Researcher: The target is the putative ATPase subunit of terminase (GpP-like) from Alistipes, possibly just one domain of it.

Target sequence: MAKQTKKPRTKRELDVLRDYAFRLYLSGETQKIIAAKTDLTEATISKWANEDNWERQRKEQSTSTIALVNSLMLAAKKISELIIAKLNKGETDNIDAITKLSDNIAKVMASAKRIAKGITKDEVIDVIIDLEQWLMQRMETDDELTPELISTINKYHKKYIEYISAQEA

Starting minibinder: MKKKKTKKEILKEFSEKNDSAWQRAYKKNGGKISKKTASKFYQINASFLKAFVHSPDTEEIEKVKKKLVKELEKI

Modeller: All structures and effects on binding here are computed, not measured, and reflect how a structure prediction model judges the interface.

Researcher: What does L11H+K12P do to the binder?

Modeller: It is predicted to weaken binding. Neither it nor the starting design docks convincingly, so there are no reliable contacts to compare. Both mutations sit in the first helix, which proline could disrupt.

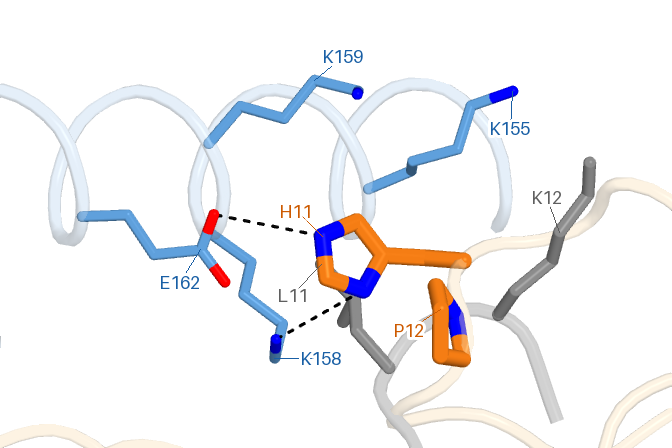
L11H+K12P near target K155, K158, K159 and E162, with the old binder overlaid on the new pose, old side chains gray, new ones orange and target residues blue. The close-ups each come from a single predicted structure, whose polar contacts are dashed; the discussion ignores those that don't recur across predictions.

Researcher: And S39I+H54Y, in the second helix?

Modeller: Predicted affinity is lower than for the start. Both side chains become larger and more hydrophobic, but the binder's placement remains uncertain, so contacts cannot explain why.

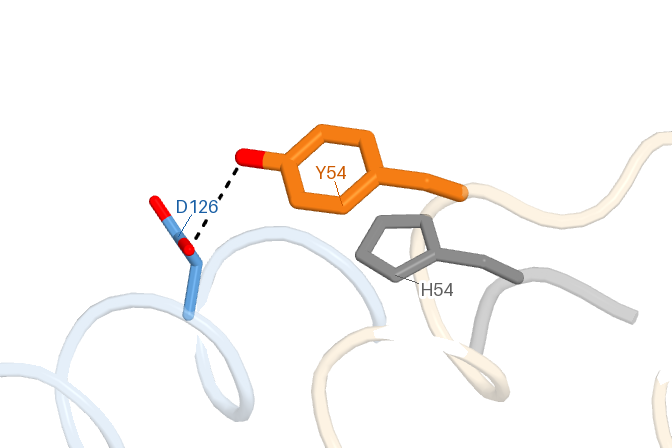
H54Y beside target D126.

Researcher: What about L11F+A38Y?

Modeller: That ranks worse than the start. It adds an aromatic ring to each of the first two helices without producing a dependable binding arrangement.

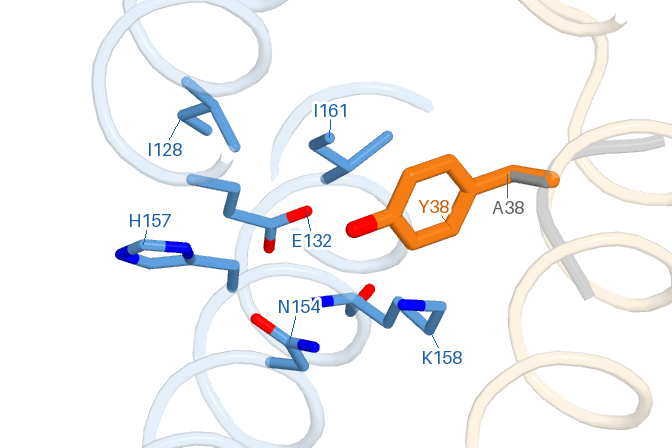
A38Y near target E132, N154, H157 and K158, with the old binder overlaid on the new pose.

Researcher: How does S15Y+H54S fare?

Modeller: It is expected to be a weaker binder. The first helix gains a ring and the second loses one, and the interface is still too uncertain to interpret.

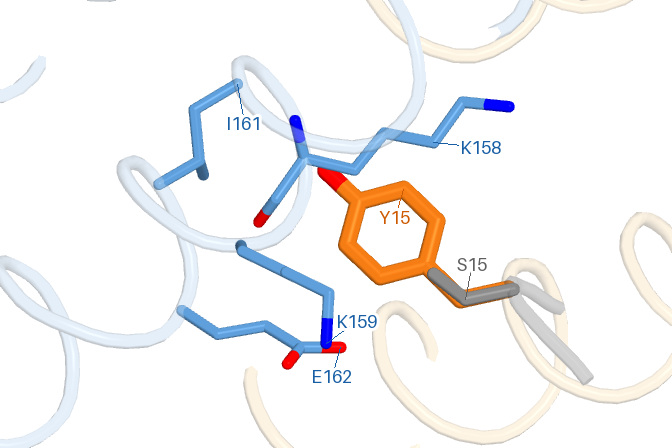
S15Y with target K158, K159, I161 and E162.

Researcher: What happens with D19S+F52L?

Modeller: Predicted affinity falls below that of the start. The first helix loses a negative charge and the second an aromatic ring, again with no trustworthy docking.

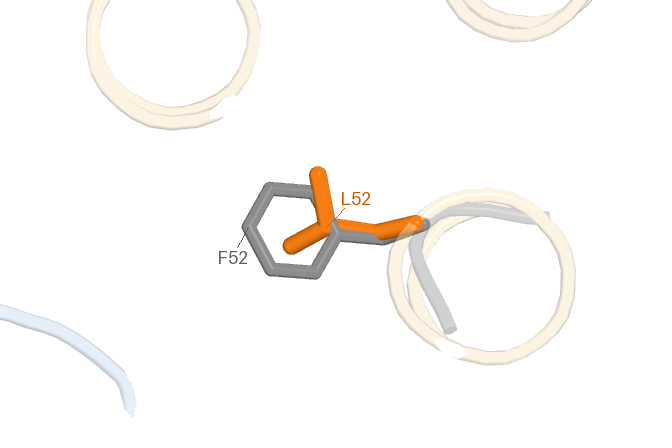
F52L with the old binder overlaid on the new pose and no target residue close enough to draw.

Researcher: And D19T+Y26M+Y42R+K50I?

Modeller: This mutant ranks worse. With changes across the first two helices and no settled placement, no single mutation can be blamed. The start remains the best design so far.

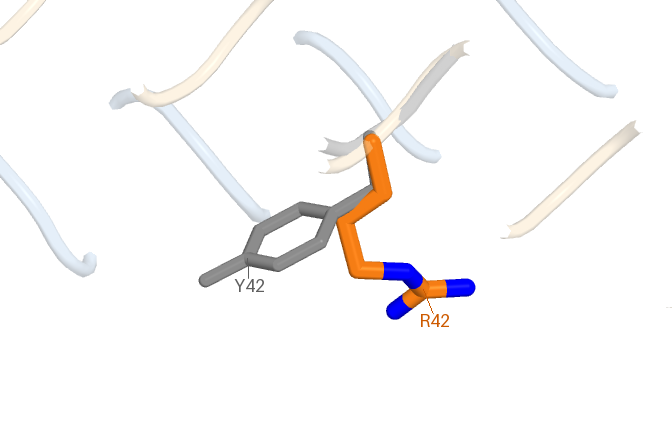
Y42R with the old binder overlaid on the new pose and no target residue within drawing range.

Researcher: What does V53A do?

Modeller: It is predicted to strengthen binding, and the binder now docks in a defined way. A53, in the second helix, rests against target D122 and I125. Alanine is smaller than valine and favors helices, so it may allow a closer approach or steady the helix. This becomes the best design so far.

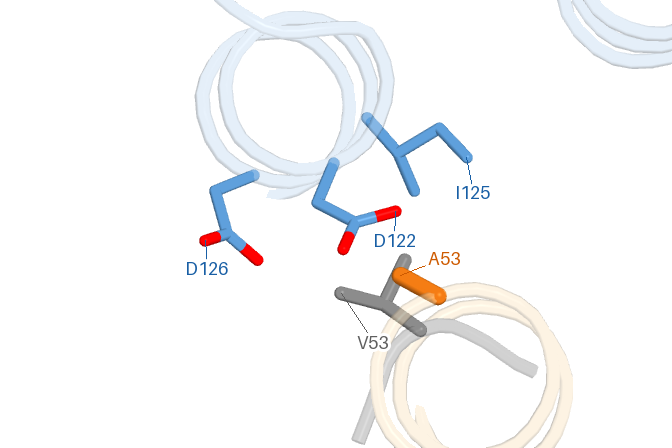
V53A with target D122, I125 and D126.

Researcher: What about F14P+Y42W on top of that?

Modeller: It is expected to be a much weaker binder, and the defined docking disappears. Beforehand, binder F14 only grazes target K158, while Y42 lies against target E132, Q133 and M136. Proline may break the first helix, or tryptophan may be too bulky for that patch. Neither is kept.

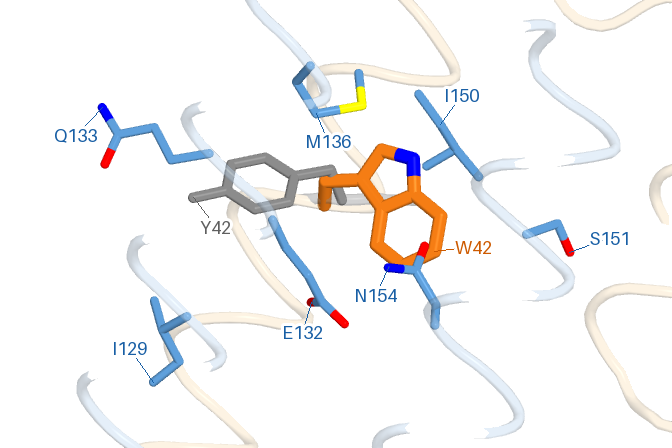
Y42W laid onto the earlier design's pose, near target E132, Q133, M136 and N154.

Researcher: And A46I+K50R?

Modeller: Predicted affinity is higher. Binder A46 hardly reaches target I129, whereas the larger I46 sits against target E132 and Q133. R50 covers target I129 as the lysine did. Binder Y42 gives up E132 and Q133 to meet target M139 and I150 and hydrogen bond to the backbone of P147, while binder I33 loses touch with that proline. Isoleucine plausibly fills a gap, though its effect isn't isolated. Both mutations carry forward.

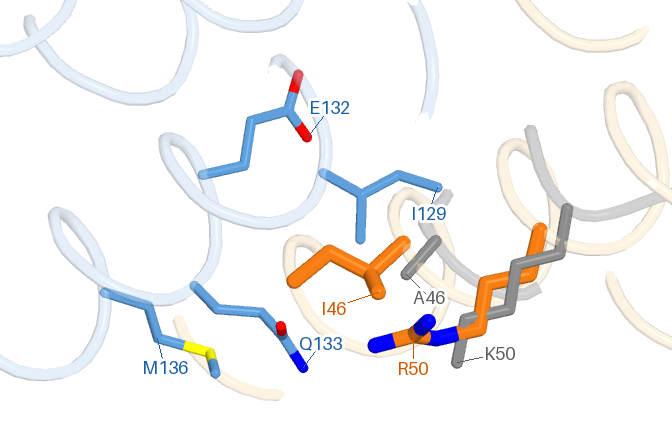
A46I+K50R with target I129, E132, Q133 and M136.

Researcher: How about N18H+K32R+Y42T+N45Q?

Modeller: It ranks better and becomes the best design so far. In the binder's first helix, H18 hydrogen bonds to target K158, which N18 only brushed. R32, in the loop, just reaches target E148. T42 gives up the tyrosine's contacts with target M139, I150 and P147, but stays on M136, meets E132 and hydrogen bonds to N154. Q45 retains the asparagine's hydrogen bonds to target E132 and K158, nestles against both and N154, and bonds to the N154 backbone.

Elsewhere, binder D19 forms a salt bridge with target K158, I33 regains target P147 and A38 meets target M139, while binder K8 and L11 lose contact with target E162 and K158, respectively. The richer polar network may explain the gain, but the credit belongs to the whole set.

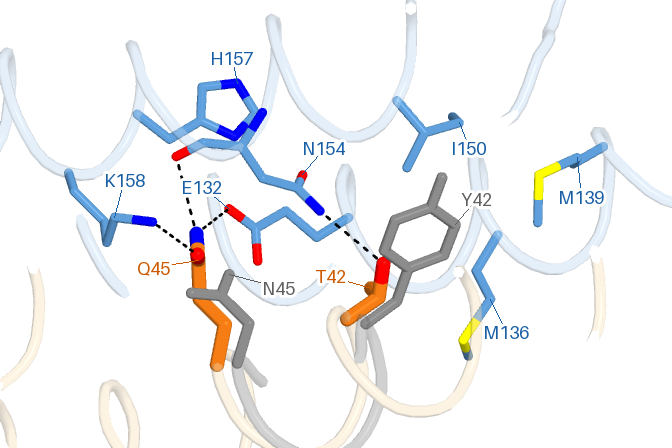
Y42T+N45Q among target E132, M136, N154 and K158.

Researcher: What does F14H+A38L give?

Modeller: Predicted affinity is far lower. Binder F14 leans on target K158, but H14 has no lasting partner. L38 extends alanine's contacts with target M139 and P147 to M136, I150 and S151, and binder S15 gains a hydrogen bond to target E162. However, binder I33 and S39 come away from target P147 and M136, and binder K35 loses its salt bridge to target D143. Leucine may wedge this region apart, or F14 may help support the binder's fold. The pair is dropped.

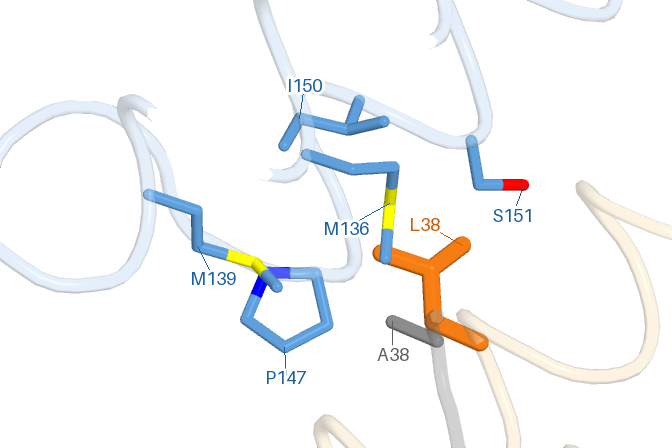
A38L with target M136, M139, P147, I150 and S151.

Researcher: And L11F by itself?

Modeller: It ranks about the same and isn't adopted. F11 keeps leucine's contacts with target I161 and E162 and adds K158, but binder F14 lets go of K158. One ring seems simply to take over from another.

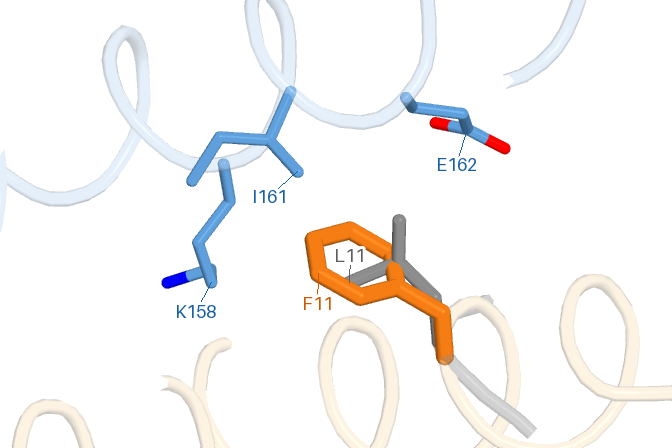
L11F with target K158, I161 and E162.

Researcher: What about K8L+K12V+W22Y+R50Y?

Modeller: Predicted affinity is essentially unchanged. Both binder lysines only skim target E162, whereas L8 settles on target A166 and V12 on E162. Y22 lies against target S151 as tryptophan did, but Y50 has a looser hold on target I129 than arginine. Binder S15 and the backbone of I33 gain hydrogen bonds to target E162 and E148, respectively. Gains and losses may cancel, and the best design so far stands.

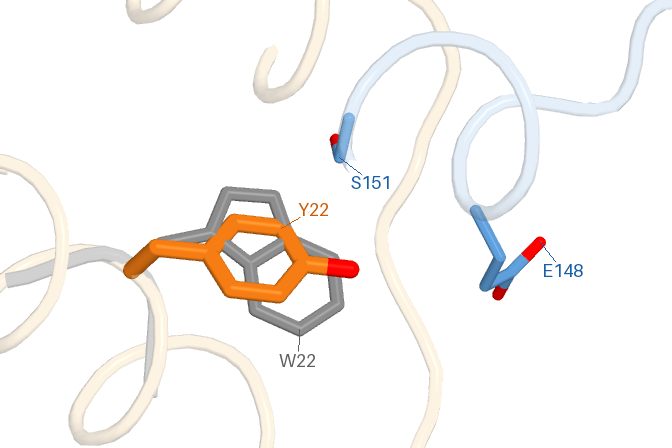
W22Y near target E148 and S151, with the old binder overlaid on the new pose.

Researcher: How does K8L+L11F do?

Modeller: It is expected to be a stronger binder, and both mutations are kept. L8 lies against target E162 and A166, replacing lysine's glancing contact, and F11 again takes over target K158 from binder F14. Binder K12 now rests on target E162 and forms a salt bridge with it, and W22 hydrogen bonds to target S151. Since L11F alone is neutral, adding K8L makes the difference here, perhaps by seating this end of the helix. Whether it needs F11 is unresolved.

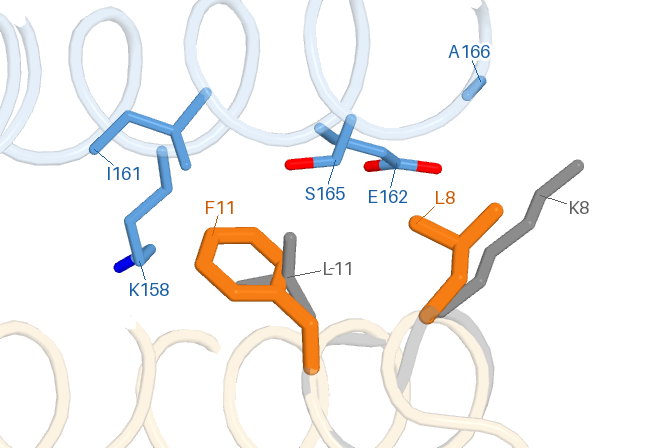
K8L+L11F near target K158, I161, E162 and A166, with the old binder overlaid on the new pose.

Researcher: And K12R+S34P?

Modeller: The ranking hardly moves, so neither is taken up. R12 reproduces lysine's packing and salt bridge with target E162, suggesting that either positive side chain serves. In the binder's loop, P34 only brushes target P147, just as serine does.

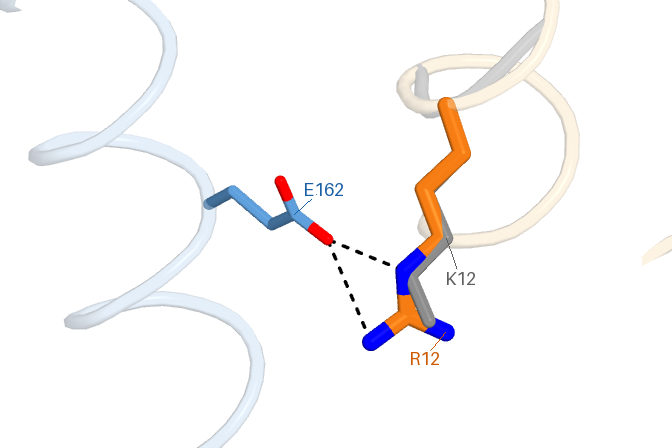
K12R beside target E162.

Researcher: What happens with T42V+Q45N?

Modeller: It is predicted to weaken binding. V42 still contacts target E132 and M136 but, lacking a hydroxyl, loses the hydrogen bond to N154. The shorter N45 hydrogen bonds to target E132 and N154 and touches K158, yet loses glutamine's snug fit against E132 and N154 and its bond to the N154 backbone. Binder K35 gains target P147, while S15 loses target K158 and W22 its hydrogen bond to target S151. The hydroxyl, the longer reach or both probably matter, and T42 and Q45 stay.

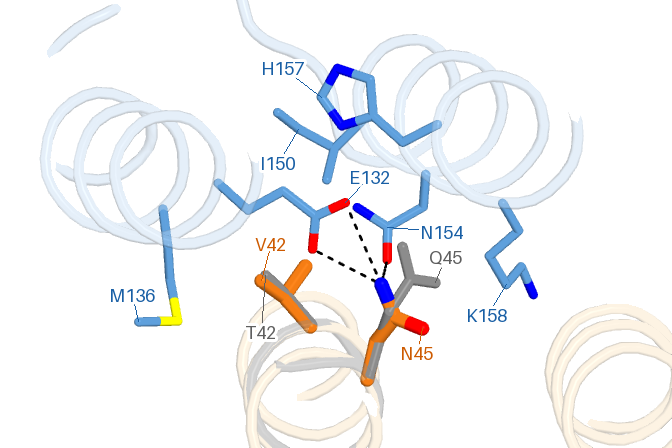
T42V+Q45N among target E132, M136, N154 and K158.

Researcher: What about F52Y+E60A?

Modeller: It leaves predicted affinity about where it was. Y52 preserves phenylalanine's contacts with target I125 and I161 and adds a hydrogen bond to S165, while binder S15 slips off target K158. Position 60, in the binder's third helix, stays clear of the target either way. The extra bond brings no evident benefit, so neither mutation is kept.

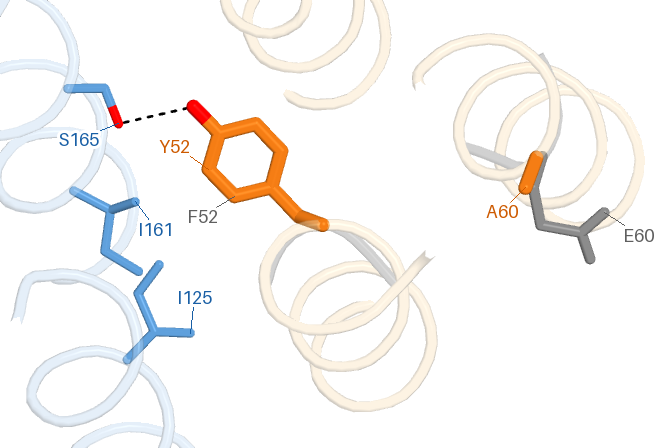
F52Y+E60A, with target I125, I161 and S165 drawn.

Researcher: Which design is best overall?

Modeller: The one carrying K8L+L11F+N18H+K32R+Y42T+N45Q+A46I+K50R+V53A. It ranks far better than the start, with a confidently predicted interface.

Its sequence is: MKKKKTKLEIFKEFSEKHDSAWQRAYKKNGGRISKKTASKFTQIQISFLRAFAHSPDTEEIEKVKKKLVKELEKI

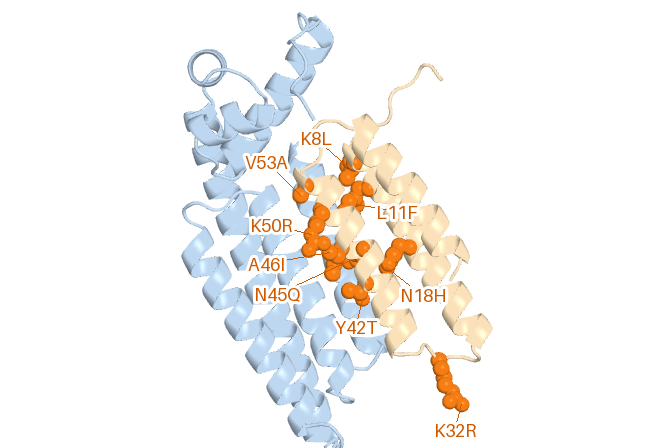
The final complex, with the target pale blue, the binder pale orange and side chains that differ from the start as orange spheres.

Researcher: So what does this target want from a binder?

Modeller: The predictions favor two helices lying across its helical surface. On the binder's second helix, they favor a small alanine at 53 against target I125, hydrophobic L49 and an aromatic residue at 52 over target I125, I129 and I161, and I46 against target E132 and Q133. In the middle, they favor hydrogen bonding side chains, T42 and Q45, facing target E132 and N154. Binder K35 and H54 add polar links to target D143 and D126.

On the first helix, they favor hydrophobic L8 and F11 along the target stretch from K158 to A166, a positive charge at 12 for target E162, H18 and D19 to engage target K158, and an aromatic residue at 22 by target S151.

They argue against proline in the first helix, replacing F14, bulk at 38, tryptophan at 42, and pairing valine at 42 with asparagine at 45, although each warning comes from combined mutations. Extra contacts alone don't assure higher predicted affinity, especially when neighboring residues lose theirs.